Antibody variants against a DUF982 domain-containing protein from Mesorhizobium waimense

Target sequence: MPKSIYDRGLLKPPDIARLQRVFDEACQRREAHPESAEAREIALTLLALHNAGMVEEDMLMEAVGFRRLDSKSA

Starting antibody Fv, with heavy chain (HC) and light chain (LC) each numbered sequentially: VH: QVQLQQPGAELVKPGASVKMSCKASGYSITKYFMTWVKQRPGQGLEWIGDILPLFPYLNYNEKFKSKATLTVDTSSSTAYMQLRSLTSEDSAVYYCARTKTGDGEDDDDMDYWGQGTSVTVSS VL: DIVLTQSPVSLAVSLGQRATISCRASESVIYEDDDLMYWYQQKPGQAPKLLIYRASNLESGIPARFSGSGSRTDFTLTIHPVEADDVATYYCQQYLSPPLTFGGGTKLEIK

Structure prediction before any mutation:
């Protein structure tokens, strides 16, 4: 069963590995330097999605892989 | 080569604080999971907490929340742990470690440990 | 807190024989079909070294004579054949729930 949206934001090793892979790929696609404001927004968005129960790598990538996802109205 | 450098020893007085370093080289400290572990002489291992600079993510063992503060200075590639209000119970070796999180077989996802800092609280 | 109980506390094994070390968790450590159980070796005066991650996966650079098995609450580290270099204390650790507890350790000696 995927992680519930009611789970706390504790990151376990598999979660970290998943988020890191998506972060790296999203930054590469968007040509965002890892220390940039855009990269920071990608990281915060990924953490929020994880905390909301989104654990599938394809869905995470779809959510942050393009700049339209930097919008709060996404 | 991935390395985590820790000072070998710290001698401190009861009631004082100590801030020990863990200097990372051979990789970018920003996106890696780092853990801190305590080991008293002749005793087992005890988890203190984790830090991941990228998300900022910080998780403490409840036992250590009022004792330890974990930080990272990414510009110097150095993680820090500060211990406060030291007592003899704090005399131990303290390790920093880059924790393996994925399935990687190279330096990008291998477990690495510092050599440990031996803290002695004089009574 | 998830308590990890290792057994035996110590064991002596002849060179070339099998060493079997048990770690029992007070509650299941499974997460998304992975058992978040890790095995470490620590030699005197040295930092711990990861042997096995997620119950059964051998870390890079660790000899194949180390293996991990088990699921949910019952886990085993097996060393076969035992060599002189294996004299150490072995710890399990769970990564499911804070505090991320270690087992009490198992000291391996050569008989």
């Amino acid at each position: 069963m995927p992680k519930s949206i009611y789970d706390r934001g504790l990151l376990k090793p598999p979660d970290i590995a998943r988020l890191q892979r998506v972060f790296d790929e999203a930054c590469q696609r968007r040509e965002a330097h890892p220390e940039s404001a855009e990269a920071r927004e990608i990281a915060l968005t990924l953490l929020a999605l994880h905390n909301a129960g989104m654990v599938e790598e394809d869905m995470l990538m779809e959510a942050v892989g393009f700049r339209r996802l930097d919008s709060k109205s996404a | 080569q991935v390395q985590l450098q820790q000072p070998g020893a710290e001698l401190v007085k009861p009631g004082a604080s100590v801030k020990m370093s863990c200097k990372a080289s051979g990789y970018s400290i920003t996106k890696y999971f780092m853990t801190w572990v305590k080991q008293r002489p002749g005793q087992g291992l005890e988890w203190i907490g984790d830090i991941l600079p990228l998300f900022p993510y910080l998780n403490y063992n409840e036992k250590f929340k009022s004792k330890a503060t974990l930080t990272v200075d990414t510009s110097s590639s150095t993680a820090y742990m500060q211990l406060r209000s030291l007592t003899s119970e704090d005399s131990a070796v303290y390790y920093c470690a880059r924790t393996k999180t994925g399935d990687g077989e190279d330096d990008d996802d291998m477990d690495y440990w510092g050599q440990g800092t031996s803290v002695t609280v004089s009574s | 807190d998830i308590v990890l109980t290792q057994s035996p506390v110590s064991l002596a094994v002849s060179l070339g024989q099998r060493a079997t070390i048990s770690c029992r968790a007070s509650e299941s450590v499974i997460y998304e079909d992975d058992d978040l159980m890790y095995w470490y070796q620590q030699k005197p005066g040295q930092a711990p070294k990861l042997l096995i991650y997620r119950a059964s996966n051998l870390e890079s650079g660790i000899p194949a004579r180390f293996s991990g098995s088990g699921s949910r609450t019952d886990f085993t580290l097996t060393i076969h054949p035992v060599e002189a270099d294996d004299v150490a204390t072995y710890y399990c650790q769970q990564y499911l729930s804070p505090p991320l507890t270690f087992g009490g350790g198992t000291k391996l000696e050569i008989k």

Every structure here is a model, and every statement about binding is a prediction drawn from it, not a measurement.

1. What do HC F55Y and P56Y do in CDR-H2? The modelled interaction gets stronger, and this variant becomes the running best. HC Y55 keeps phenylalanine's packing against target L19, A43 and L47 and adds a hydrogen bond to Q20. HC Y56 lies against target R40 and L44, where proline only grazed R40, and the HC P53 backbone now bonds to R40. Either substitution could be responsible.

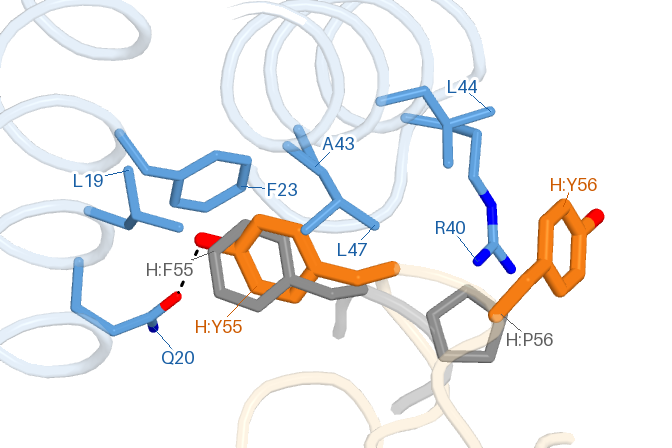
HC F55Y and P56Y near target L19, Q20, R40 and L44, with old side chains gray, new ones orange and target residues blue. The close-ups each come from a single predicted structure, whose polar contacts are dashed; the text goes by what most predictions agree on, which may be fewer bonds.

2. How do HC S28I, LC Y31I and LC S97Y fare together? They are predicted to be very harmful, and the model finds no reliable placement for the antibody. Isoleucine cannot make the side-chain hydrogen bonds of HC S28 to target E35 or LC Y31 to target D15, though the cause is not isolated.

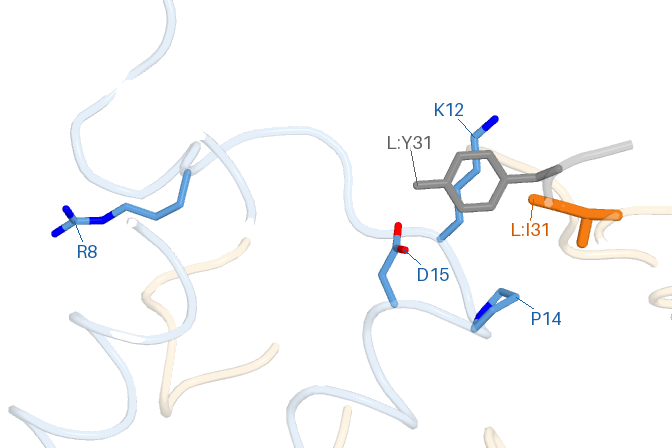
LC Y31I near target K12, P14 and D15.

3. What about LC Y31L with L96V? The calculation strongly disfavors them, again leaving the binding mode uncertain. Both original residues pack against target K12, and LC Y31 also contacts P14 and D15. Smaller aliphatic side chains may hold this stretch poorly.

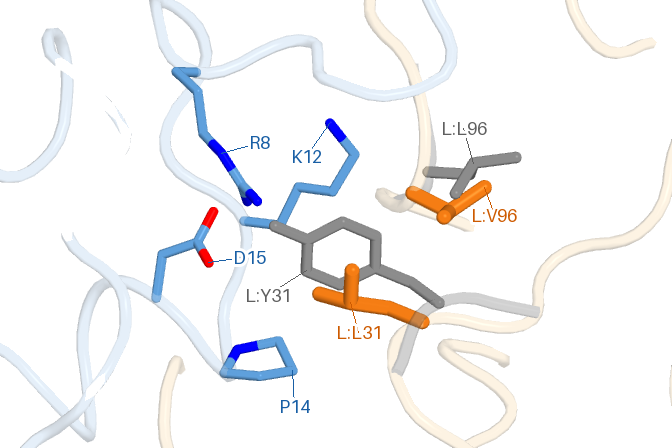
LC Y31L and L96V, laid onto the earlier design's pose, near target K12, P14 and D15.

4. What happens with LC L96D alone, in CDR-L3? It is predicted to be harmless, but brings no gain and is not kept. The backbone hydrogen bond to target K12 persists, while a salt bridge replaces leucine's packing on that lysine, apparently an even trade.

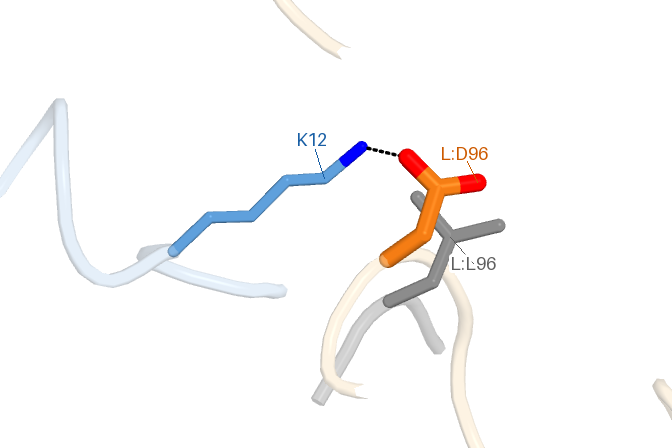
LC L96D beside target K12.

5. Do HC Y57K and LC E32V change anything? The modelled interaction stays about the same, and neither is kept. HC K57 still rests on target L11, but bonds to the backbone of G9 instead of L11. LC V32 gives up a salt bridge to target R18 while escaping the like charge of D15, effects that may cancel. Hydrogen bonds from HC S28 and Y55 also disappear.

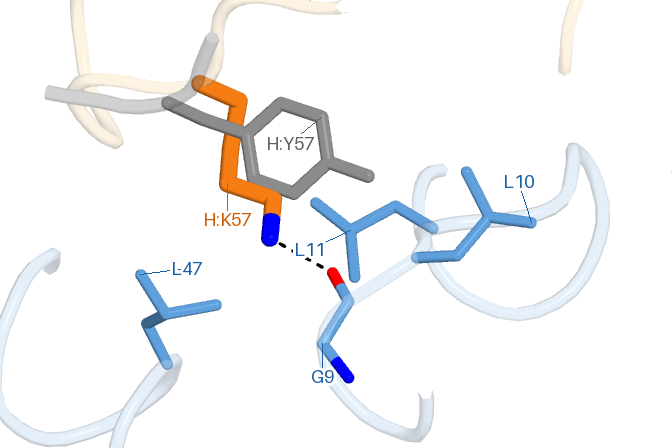
HC Y57K near target G9, L10 and L11.

6. What follows from HC K31H and LC L36W? The modelled interaction gets much weaker. HC H31 reaches target F23, P34 and E35 but loses lysine's salt bridge to D24. LC W36 touches target P14 but no longer K12. The antibody shifts, breaking the backbone bonds from HC P53 and L54 to target R40, and its new contacts evidently do not compensate.

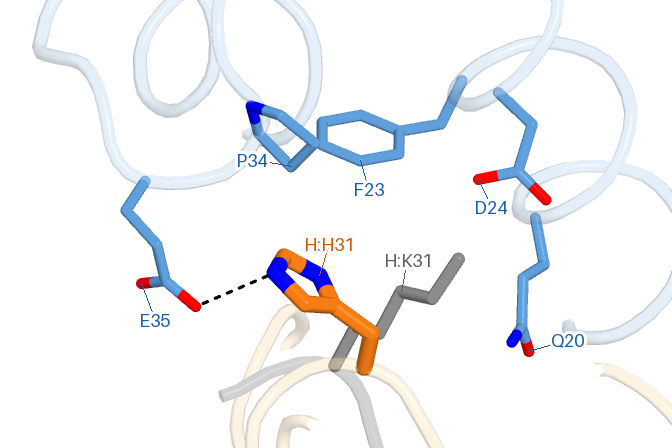
HC K31H near target F23, D24, P34 and E35.

7. How does the calculation treat HC S28D, LC Y31W and LC D34E? It strongly disfavors them. HC D28 loses serine's hydrogen bond to target E35, perhaps through charge repulsion. LC W31 keeps target K12 but loses P14 and the bond to D15, while LC position 34 remains peripheral. Both backbone bonds to target R40 go too.

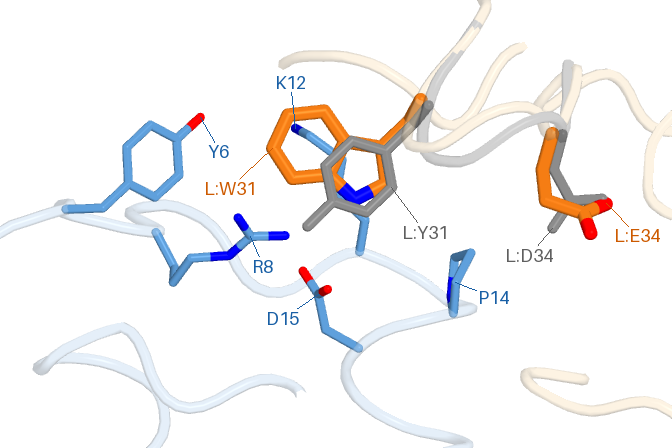
LC Y31W and D34E near target K12, P14 and D15.

8. Where do HC F33Y, LC L36V and LC Y95E lead? They are predicted to be very harmful. HC Y33 still meets target I16, but the shorter LC V36 trades K12 and P14 for P13. LC E95 puts a charge against that nonpolar proline, plausibly a poor match. HC T101 loses target P13, and the backbone bonds to R40 break.

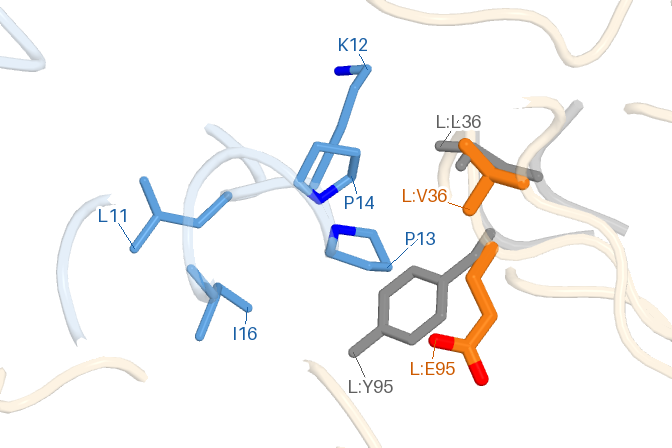
LC L36V and Y95E near target K12, P13 and P14.

9. What is the effect of LC Y31F with L36V, both in CDR-L1? The calculation strongly disfavors the pair and yields no trustworthy complex. Phenylalanine retains the ring but lacks the hydroxyl that bonds to target D15. That hydroxyl may matter, but LC L36V also appears in variant 8 and could share the blame.

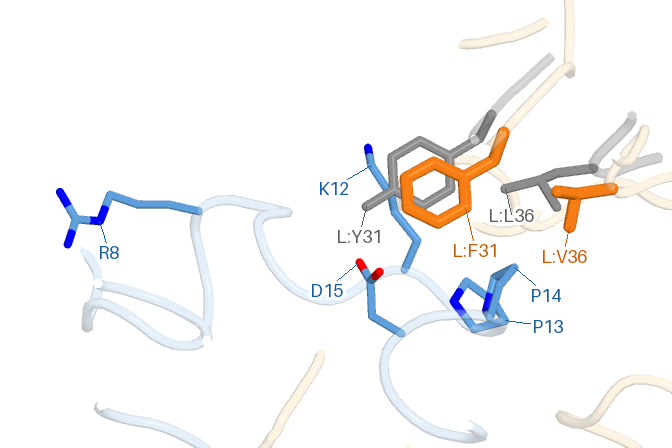
LC Y31F and L36V near target K12, P14 and D15.

10. What does HC K31I do by itself in CDR-H1? The modelled interaction gets weaker. Isoleucine packs against target F23 but forfeits the salt bridge to D24 and the backbone bond to Q20, and several CDR-H2 contacts rearrange. Together with variant 6, this suggests that a positive charge suits the position.

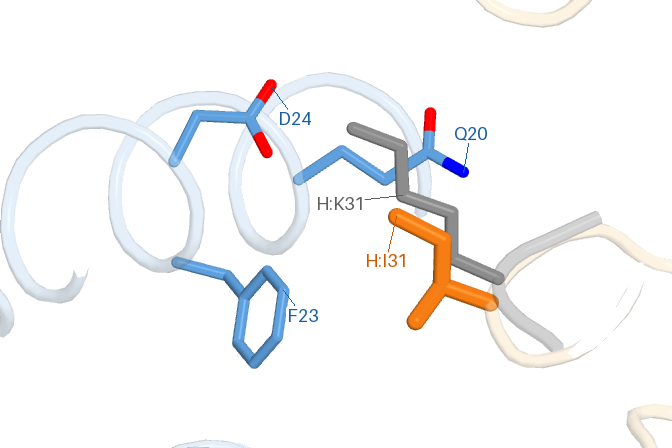
HC K31I near target Q20, F23 and D24.

11. How do HC Y55F, LC D34E and LC S97E compare with the running best? They are predicted to be harmful. HC F55 keeps its hydrophobic partners but loses target Q20, although HC T101 picks up a bond there. HC P53 also releases target R40. The new LC glutamates make little or no contact, so the missing hydroxyl is a plausible, unproven cause.

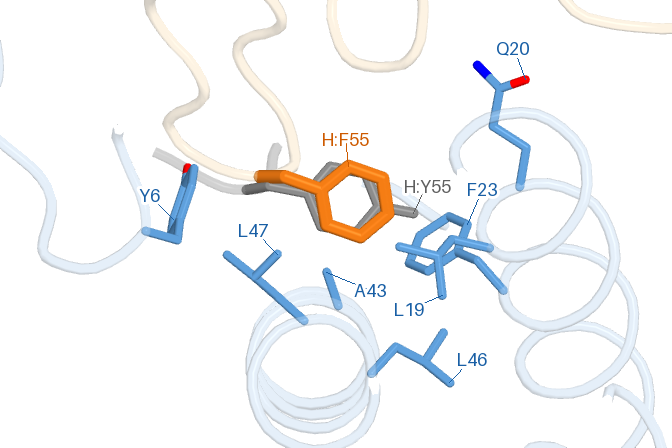
HC Y55F near target L19, Q20, A43 and L47.

12. What comes of HC Y56D? The calculation is indifferent, and tyrosine stays. Aspartate swaps packing on target R40 for a salt bridge and still touches L44. Arginine offers both a charge and a broad surface, which may explain why either residue serves.

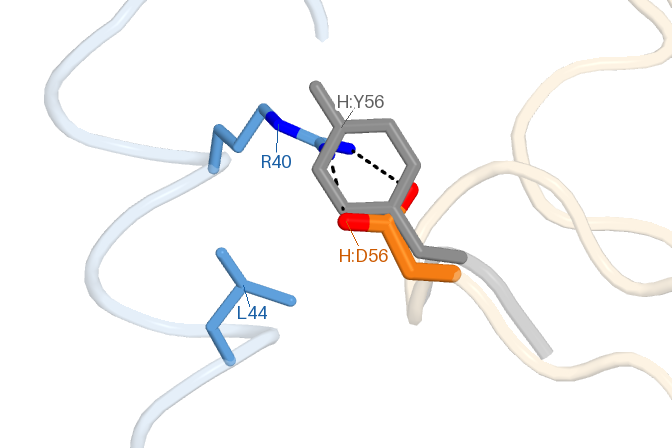
HC Y56D beside target R40 and L44.

13. Does LC S97N make a difference? It is predicted to be harmless, with no benefit, and is dropped. Serine only brushes target L10, and asparagine only brushes L10 and K12, as expected at an interface edge.

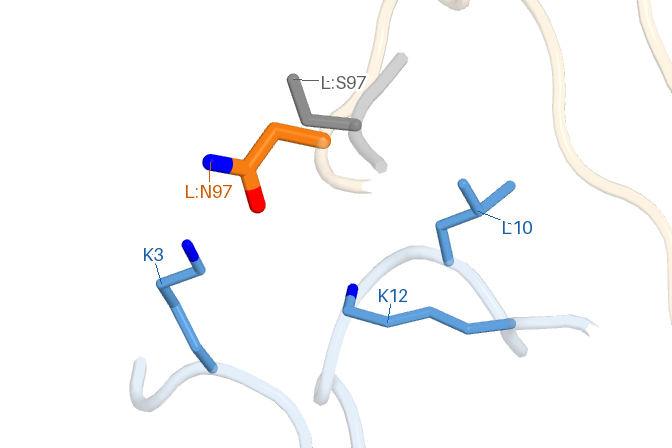
LC S97N near target K3, L10 and K12.

14. What happens when HC N59H, HC T101V and LC L96D are combined? The calculation favors them, and all three enter the running best. HC H59 packs against target L10, which asparagine scarcely reached. In CDR-H3, V101 keeps target P13 and I16, replacing a hydroxyl with a methyl beside these nonpolar residues. LC D96 forms salt bridges to target K3 and K12. It was neutral alone, so the gain probably involves the HC substitutions.

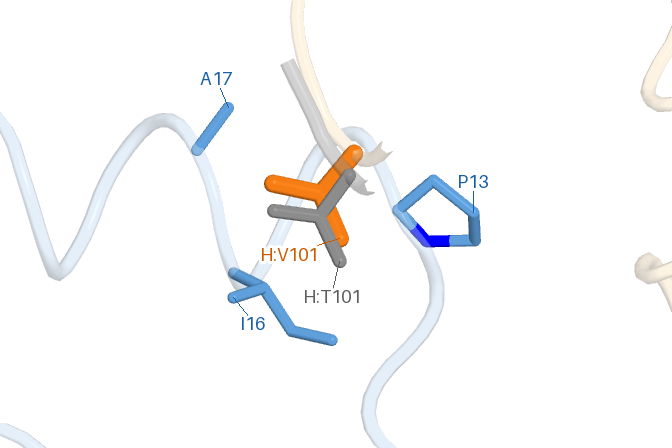
HC T101V near target P13, I16 and A17.

15. And LC Y38F? The modelled interaction is essentially unchanged, so tyrosine remains. Either ring only skims target P13, suggesting that this hydroxyl contributes little.

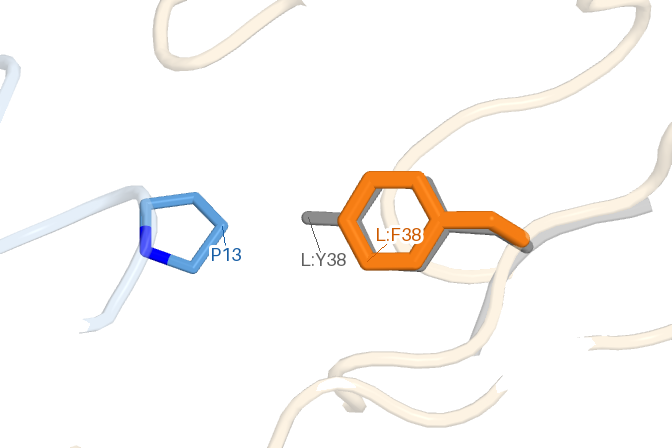
LC Y38F near target P13.

16. How does HC F33L fare in CDR-H1? It is predicted to be helpful and joins the running best. Leucine packs against target I16, as phenylalanine did, while HC L52 regains contact with I16 and LC Y95 reaches K12. The smaller side chain may let its neighbors settle closer.

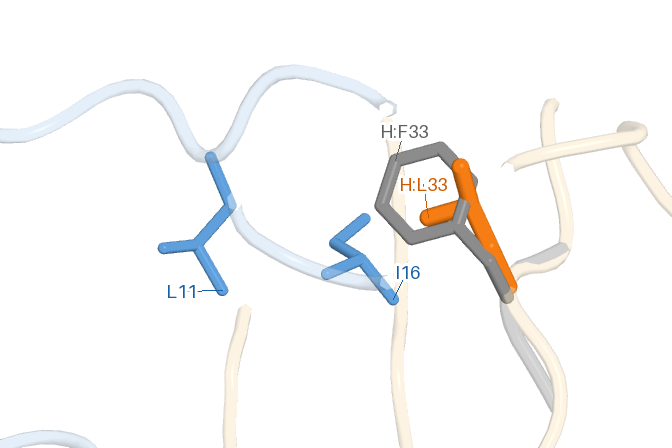
HC F33L near target L11 and I16.

17. What do HC L52V and L54T bring? The modelled interaction gets weaker. HC V52 hardly reaches target I16. HC T54 keeps target F23 but loses A43 and the backbone bond to R40, which HC P53 loses as well. The shorter side chains probably underfill this hydrophobic surface.

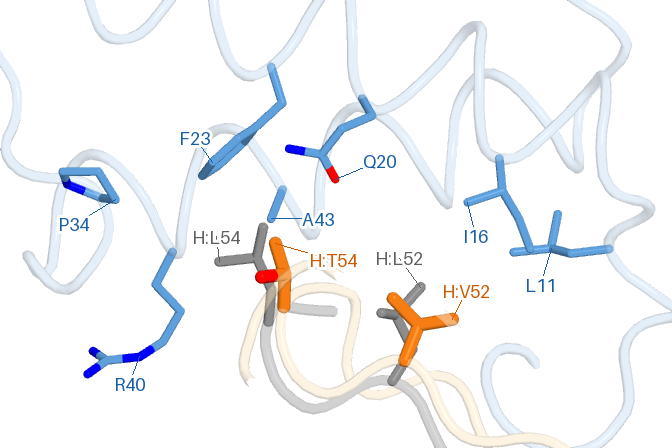
HC L52V and L54T near target I16, F23, R40 and A43.

18. What is the result of LC D34K with S97T? They are predicted to be harmless, without improving on the running best. LC K34 now packs against target P14, and LC T97 stays marginal near K3 and D7. Both positions appear to tolerate some variety.

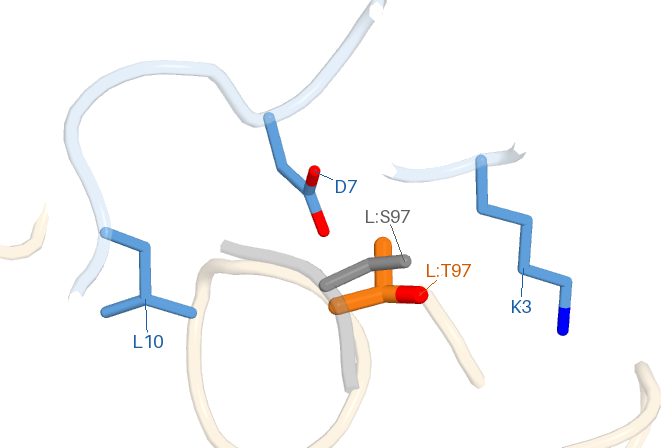
LC S97T near target K3, D7 and L10.

The best design overall is variant 16, carrying HC F33L, F55Y, P56Y, N59H and T101V and LC L96D. Its modelled interaction is much stronger than the starting design's, and its interface is confidently predicted.

Final sequence: VH: QVQLQQPGAELVKPGASVKMSCKASGYSITKYLMTWVKQRPGQGLEWIGDILPLYYYLHYNEKFKSKATLTVDTSSSTAYMQLRSLTSEDSAVYYCARTKVGDGEDDDDMDYWGQGTSVTVSS VL: DIVLTQSPVSLAVSLGQRATISCRASESVIYEDDDLMYWYQQKPGQAPKLLIYRASNLESGIPARFSGSGSRTDFTLTIHPVEADDVATYYCQQYDSPPLTFGGGTKLEIK

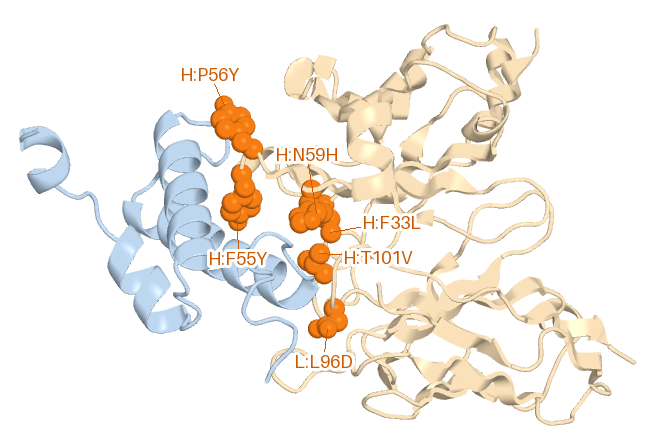
The final complex, with the target pale blue, the binder pale orange and side chains that differ from the start as orange spheres.

What does this target want from a binder? The predictions favor nonpolar cover for its helical surface: leucines at HC 33 and 52 and valine at HC 101 around target I16, and leucine at HC 54 against F23 and A43. They favor tyrosine at HC 55, packing on target L19 and L47 while bonding to Q20, and lysine at HC 31 opposite D24. HC 56 can meet target R40 with either tyrosine or aspartate.

Along target L10 to D15, the favored arrangement has histidine at HC 59, tyrosines at LC 31 and 95, leucine at LC 36, and aspartate or leucine at LC 96. Every variant replacing LC Y31 or L36 is strongly disfavored, although neither is ever changed alone.

The predictions argue against removing the charge at HC 31, shortening HC 52 and 54 together, or disturbing the CDR-H2 backbone at target R40: HC P53 loses that bond in every disfavored variant that can be placed. The substitutions tried at peripheral LC 34, 38 and 97 offer no predicted gain.